# Minibinder variants against an archaeal 4Fe-4S protein

The target is the 4Fe-4S dicluster domain-containing protein of a Nitrososphaeria archaeon.

Target sequence: MFNNMVSQFLSMSTWRGVPREIIPWYPTVIDELCNGCQKCFRMCPTKVYEWNEEKSVPIVRDPLKCIVGCSNCANACPTKAIMFPPIEILSSFERF

Starting binder: SNLMYKHHYERAKQIMQRLPEKSFDKAKEKVKAILRRQGASEESVELADRIMEENREELEAAMAQQ

Here is the predicted structure of the unmutated complex.
């Protein structure tokens, strides 16, 4: 219905008043370092990842679902294949 | 703008420091491949390439400190 389409476009998330899509807070995976353990894919609460069965590595399918400031998957990665920006970058996006 | 420039620079530096590759030119191509695999537009990949080249000496020094 028309209202559903409008609602879909207006449901874009924000972080502290800033549109989520302009904040580059999401994981980067270095496939060459990945051992295929699936820990990141299984643990992510907002399902940022899909699993590439052919290459046995995660795909960052939905980067904007990443909770701004969360880096738990990088901390848990046994081969340190997952990176996030420095936390300091977030202060550049905060509004006052 | 400046925030996106810094983002591209820092991400490339972090990737290059974690890769076993020691050649800047080869490391740059691996960074671009990673970005494409994550769905980056060709415009973003070209911007990242330009930023890596503009900072070649600094990035080479960072790679050497692995």
């Amino acid at each position: 219905m028309f209202n559903n389409m409008v609602s879909q476009f207006l449901s874009m998330s924000t972080w502290r008043g800033v549109p989520r899509e302009i904040i580059p807070w999401y994981p980067t995976v270095i496939d060459e370092l990945c051992n295929g353990c699936q820990k990141c894919f299984r643990m992510c609460p907002t399902k940022v990842y899909e699993w590439n069965e052919e290459k046995s590595v995660p795909i960052v399918r939905d980067p904007l679902k990443c909770i701004v400031g969360c880096s738990n998957c990088a901390n848990a990665c046994p081969t340190k294949a997952i990176m996030f920006p420095p936390i300091e970058i977030l202060s550049s996006f905060e509004r006052f | 703008s400046n925030l996106m420039y810094k983002h591209h620079y820092e991400r490339a530096k972090q990737i290059m420091q974690r890769l076993p590759e020691k050649s800047f030119d080869k490391a740059k191509e691996k960074v671009k491949a990673i970005l494409r695999r994550q769905g980056a537009s060709e415009e973003s990949v070209e911007l990242a390439d330009r930023i890596m080249e503009e900072n070649r000496e600094e990035l080479e020094a960072a790679m050497a400190q692995q």

All structures and binding effects here are computed rather than measured.

## Helix 1 and the outer face of helix 2

The first variant carries H7F, in binder helix 1, where histidine rests against target P24. Under H7F, predicted binding is better, and this becomes the current lead. The phenylalanine keeps target P24 and adds P85 and I89, while binder M4 also reaches target P24. A nonpolar ring probably suits these prolines and isoleucine better than a polar one.

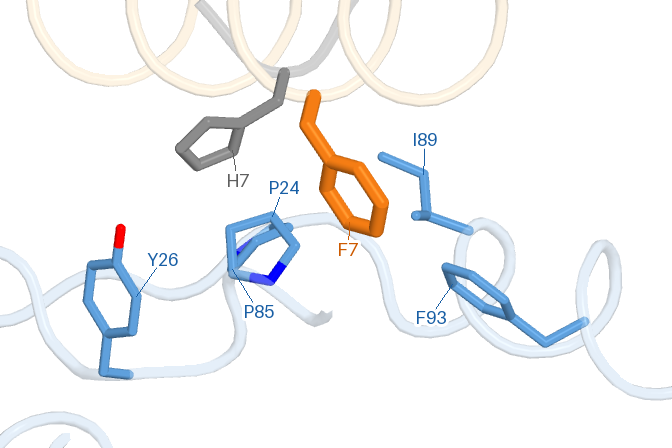
H7F near target P24, Y26, P85, I89 and F93, with the old side chain gray, the new one orange and target residues blue. These views use one predicted model apiece and draw its polar contacts as dashes; the text goes by what most predictions agree on, which may be fewer bonds.

E29A replaces a helix 2 glutamate with no stable target contact. Predicted affinity stays about flat, and the mutation is not kept. Alanine makes no contact either, which likely explains the indifference.

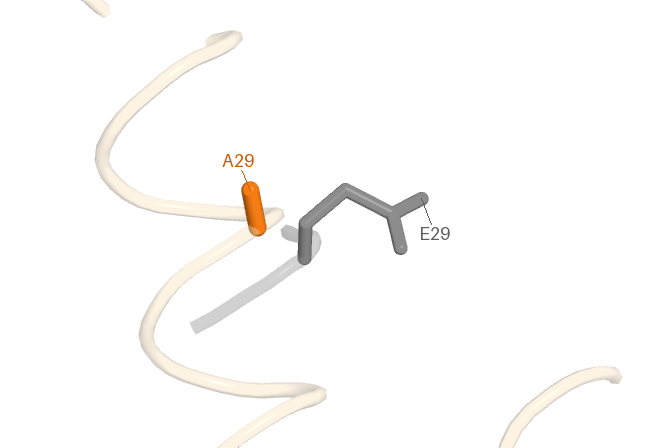
E29A, with no target residue close enough to draw.

In R11Q+Q14M+E29A, binder R11 only grazes target Y26 and T28, while Q14 lies against target M83 and hydrogen-bonds to the F84 backbone. In the presence of these mutations, modelled binding appears greatly diminished. Q11 hydrogen-bonds to target T28, but M14 keeps only the M83 contact, and binder R37 loses its salt bridge to target E32. Methionine cannot replace the amide's backbone bond, a plausible cost.

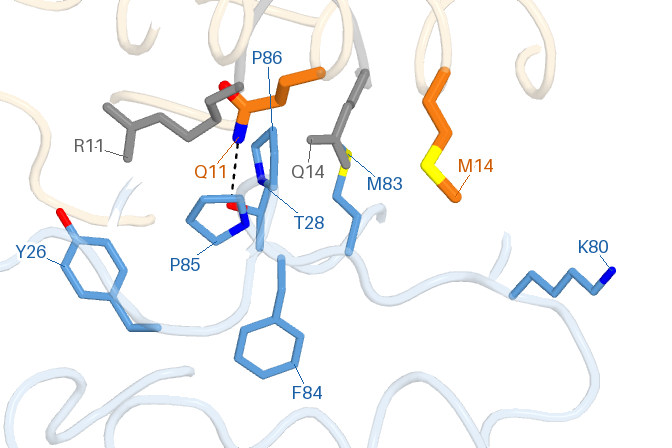
Q14M and R11Q near target Y26, T28, M83 and F84.

Q14Y+I15V+R18Y changes Q14 and two more helix 1 residues that touch target I30 and M83; R18 also bonds to the target K80 backbone. The combination makes predicted binding weaker. Y14 takes over the K80 bond but drops the one to F84, V15 loses M83, and Y18 touches only target L33. The tyrosines seem unable to reproduce both backbone bonds.

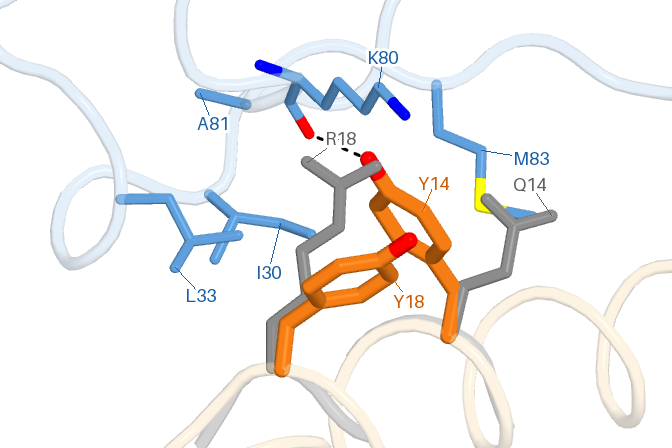
Q14Y and R18Y near target I30, L33, K80 and M83, with the old binder overlaid on the new pose.

F7L+Q14M+I15L alters the ring on target P24, P85 and I89, along with two binder residues on target M83. Under these mutations, computed binding is worse. L7 adds target W25 and L90, M14 lies against M83, F84 and P86, and L15 trades M83 for T28. The wider nonpolar contact apparently fails to make up for losing the ring, the F84 hydrogen bond, or both.

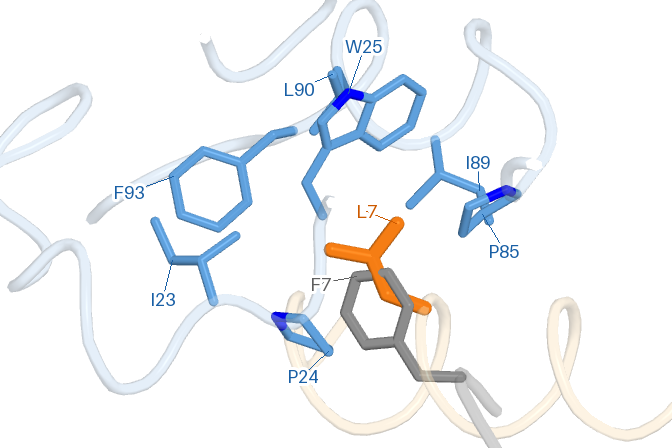
F7L near target P24, W25, P85, I89 and L90.

## Helix 2 and the helix 1 contacts

R37P removes a helix 2 arginine that forms salt bridges with target D31 and E32. Predicted affinity is roughly level, and the lead stands. Proline only brushes target I59, and binder Q38 loses target T28. The bridges seem dispensable, perhaps because water competes well for exposed charges.

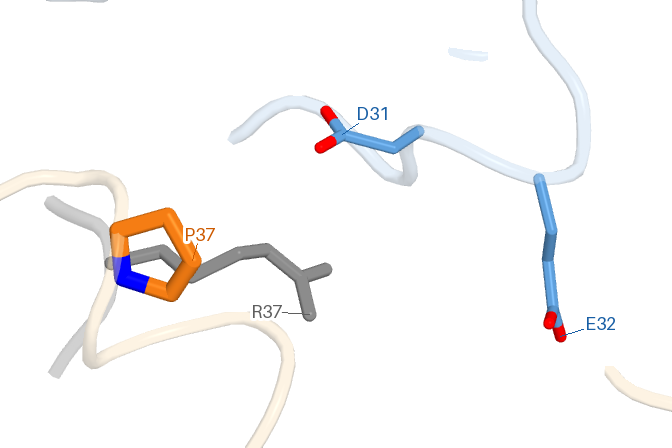
R37P near target D31 and E32.

M4Y+E10I+R18V changes binder residues touching target P24, P86 and the I30/M83 patch, respectively. With these mutations, modelled binding appears diminished. Y4 has no stable contact, I10 touches target P85 and P86, and V18 touches L33 and M83. Valine cannot bond to the target K80 backbone, which may matter, as may the lost packing at position 4.

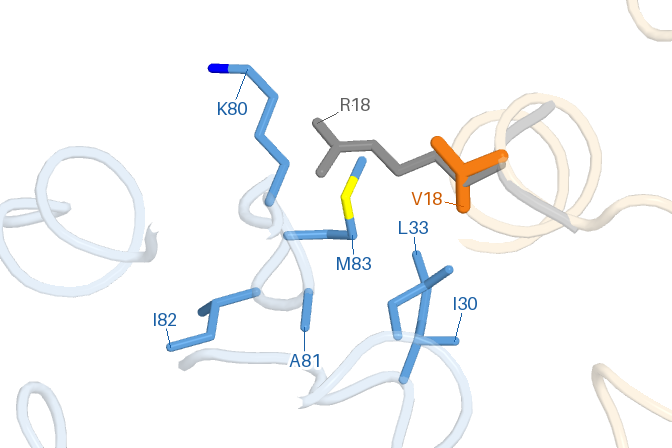
R18V near target I30, L33, K80 and M83.

F7L+I15L+Q38I pairs two helix 1 packing residues with Q38, which touches target T28 and bonds to the P27 and V29 backbones. This makes predicted binding much weaker. L7 loses target P85, L15 retains I30 and M83, and I38 scarcely reaches T28. Binder K30 gains a salt bridge to target E32, but the missing ring and amide likely outweigh it.

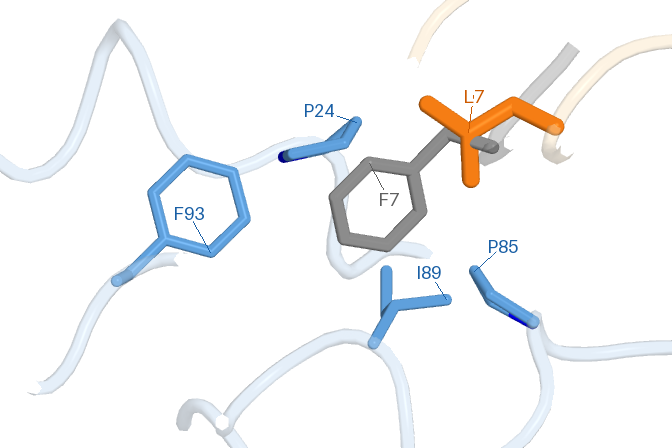
F7L near target P24, P85, I89 and F93.

## Positions around the interface

K13R+A40E+E46A changes residues in helix 1, a loop and helix 3, none in stable contact with the target. Under this set, predicted binding is far better, and all three enter the current lead. The new residues make no contacts either. However, binder Q38 leaves target T28 and the V29 backbone to lie against I59 and bond to the backbones of P58 and V60, on a strand. An indirect effect on helix placement is possible, but no single mutation can be credited.

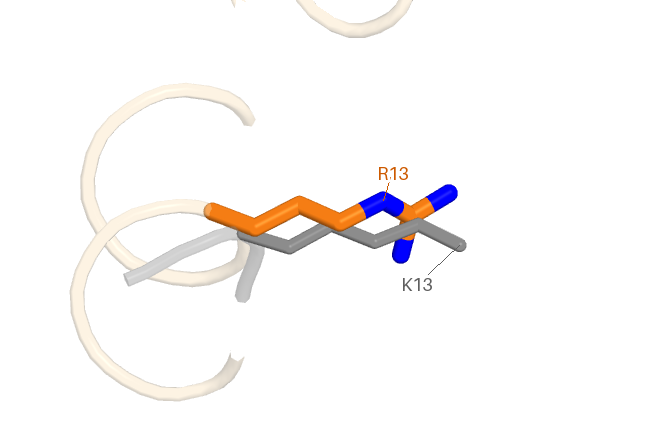
K13R, with no target residue close enough to draw.

## The contacts at binder positions 11, 14 and 38

R11H+R13K+Q14M reverts the noncontacting position 13 and changes R11, now against target T28 and M83, and the backbone-bonding Q14. Predicted affinity falls sharply. H11 hydrogen-bonds to target T28, M14 touches M83, F84 and P85 without the backbone bond, and binder L3 and M4 leave target P24. Q14 is again a suspect, though undoing K13R could contribute.

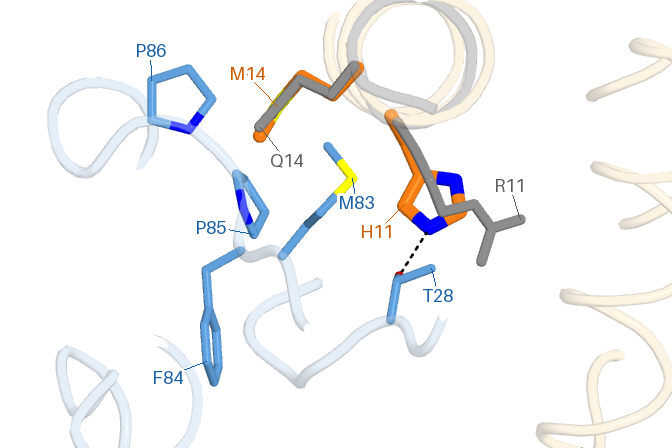
Q14M and R11H near target T28, M83, F84 and P85.

R11D+L19W+Q38S changes R11, a loop leucine that skims target I30 and E32, and the glutamine on the target strand. With these mutations, modelled binding appears greatly diminished. No reliable pose emerges, so contacts cannot explain the result. Serine may be too short for the strand, though the reversed charge or bulky tryptophan could also be responsible.

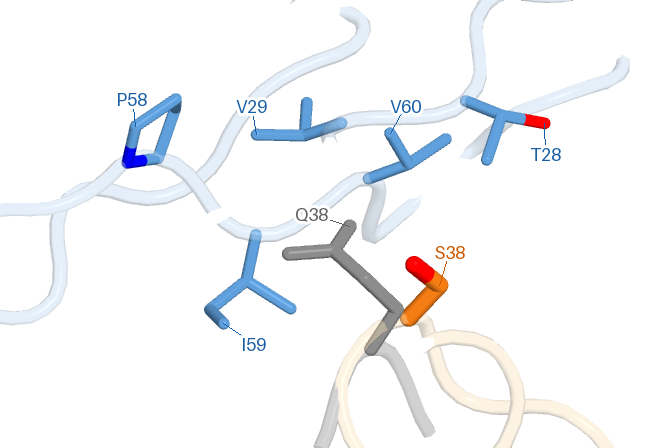
Q38S near target V29, P58, I59 and V60, with the variant overlaid on the lead's pose.

F7M+Q14Y+R18Q replaces the ring, now also touching target Y26, and the two residues bonding to the target K80, I82 and F84 backbones. This makes predicted binding far weaker. M7 keeps only target P24 and P85, Y14 bonds to K80 in place of F84, and Q18 touches just L33. Reduced packing and fewer backbone bonds probably both count.

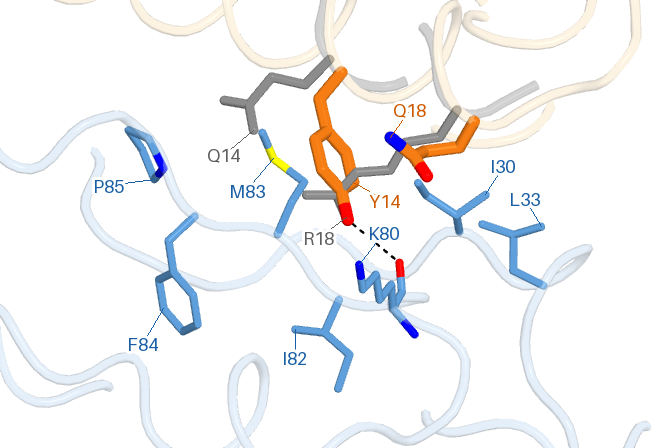
Q14Y and R18Q near target I30, L33, K80, I82, M83 and F84.

R11Q+I15V+R37L changes two binder residues on target M83 and the arginine paired with target D31 and E32. Under these mutations, computed binding is essentially unaffected, and the lead stays. Q11 bonds to target T28, V15 holds I30 and M83, and L37 lies against D31, K55 and I59; binder K30 picks up target E32. This tolerance suggests that R11Q and I15V were not the main liabilities in earlier combinations.

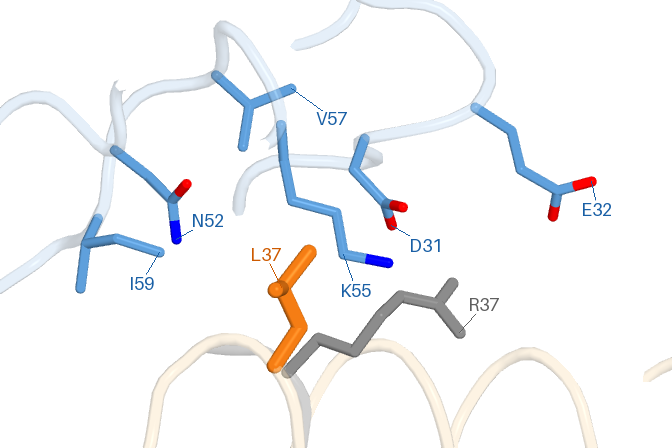
R37L near target D31, E32, K55 and I59.

## Helix 2 and the ends of the binding face

F24Y+K28R+E29A alters three helix 2 residues without stable target contacts. Predicted affinity rises, and this variant becomes the current lead. None of the three touches the target, but binder K30 gains a salt bridge to target E32. That bridge has appeared before without a net gain, so it is at most a partial explanation. E29A alone was neutral in an earlier background.

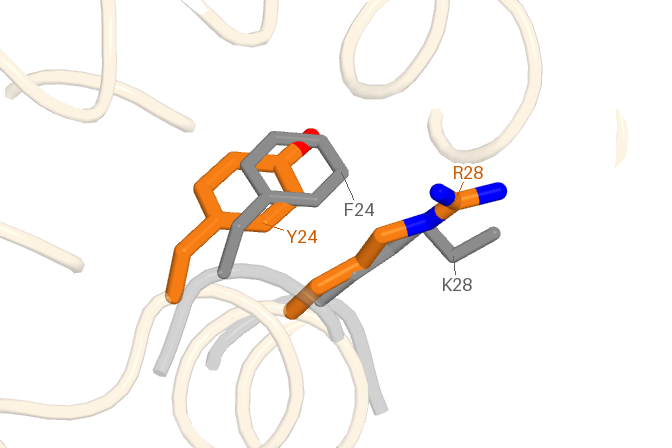
F24Y and K28R, with no target residue close enough to draw.

F7L+R11F+R18T changes the ring on target P24, Y26 and P85, plus two arginines on target M83. In their presence, modelled binding appears strongly diminished. The pose shifts: L7 touches target P24 and I89, F11 only T28, and T18 only I30. Threonine is likely too short for arginine's bonds to the target K80 and I82 backbones, though all three mutations may contribute.

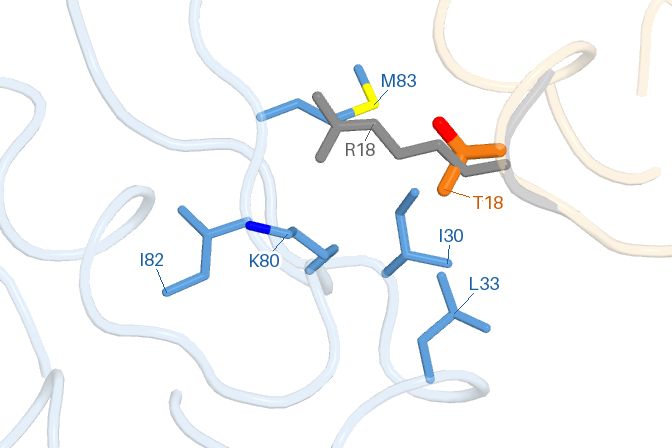
R18T near target I30, K80, I82 and M83.

F7M+I34M+Q38F replaces the ring, a helix 2 isoleucine on target I30, and the strand-binding glutamine. This makes predicted binding much weaker. There is no dependable pose to interpret, although phenylalanine at 38 could not supply the amide's hydrogen bonds.

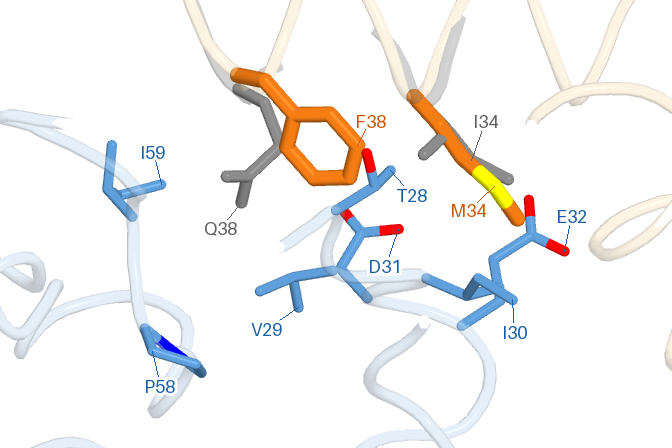
Q38F and I34M near target V29, I30, P58 and I59, with the variant overlaid on the lead's pose.

K30Y removes the lysine paired with target E32. Under K30Y, predicted binding is far worse. Tyrosine hardly reaches E32, and binder Q38 slips from target P58 and I59 back toward P27 and T28. This single mutation suggests that lysine's charge or slender shape helps position helix 2.

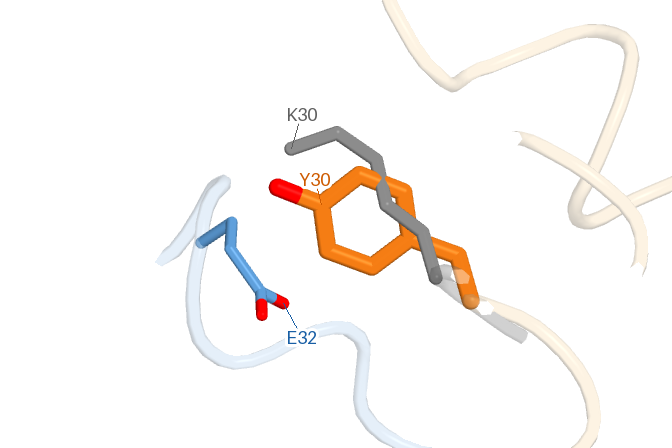
K30Y near target E32.

F7P+E10R+R11Q changes the ring, the glutamate on target P86, and the arginine on target T28 and M83. Predicted affinity drops steeply. No trustworthy pose is obtained. Proline removes the ring and may distort helix 1, but the charge reversal at 10 is not tested separately.

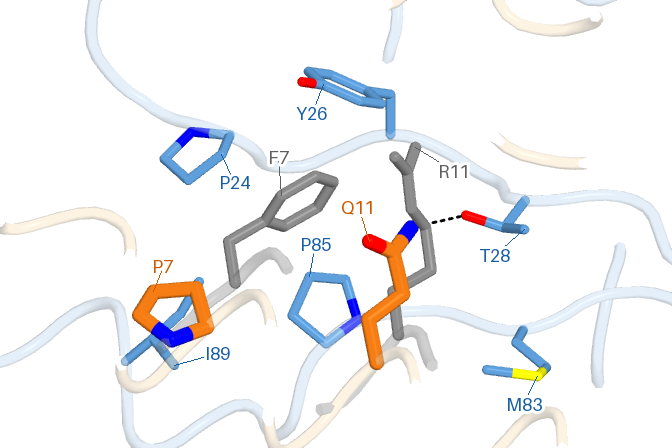
F7P and R11Q near target P24, Y26, T28, M83 and P85.

## What this target wants

The best design carries H7F+K13R+F24Y+K28R+E29A+A40E+E46A. It is predicted to bind far better than the start, with a confidently modelled interface.

Final binder: SNLMYKFHYERARQIMQRLPEKSYDKARAKVKAILRRQGESEESVALADRIMEENREELEAAMAQQ

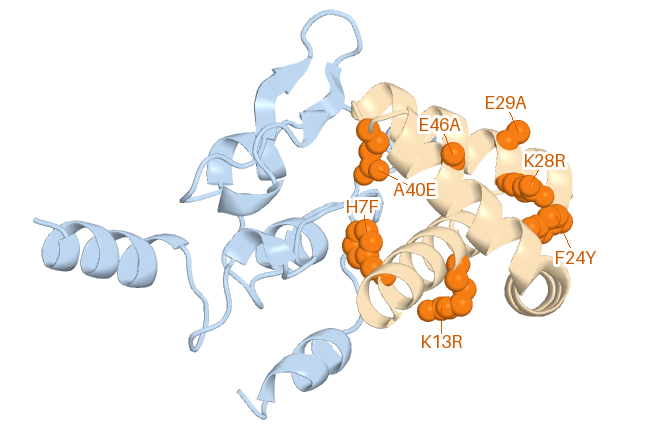
The final complex, with the target pale blue, the binder pale orange and side chains that differ from the start as orange spheres.

The predictions favor phenylalanine at binder position 7, against target P24, Y26 and P85, with nonpolar L3 and M4 alongside. Binder I15 and I34 cover target I30.

They also favor long polar side chains that reach the target backbone: Q14 to F84, R18 to K80 and I82, and Q38 to P58 and V60. Every variant replacing one of these, or F7, fares worse, though always with other mutations present. Binder K30 is best kept as lysine opposite target E32, whereas position 37 tolerates losing its charge, and Q11 and V15 are accepted in one combination.

The changes to avoid are trading backbone hydrogen bonds for nonpolar bulk, removing the ring at 7, and placing tyrosine at 30. Positions outside the interface deserve attention, since two of the three predicted gains come from them.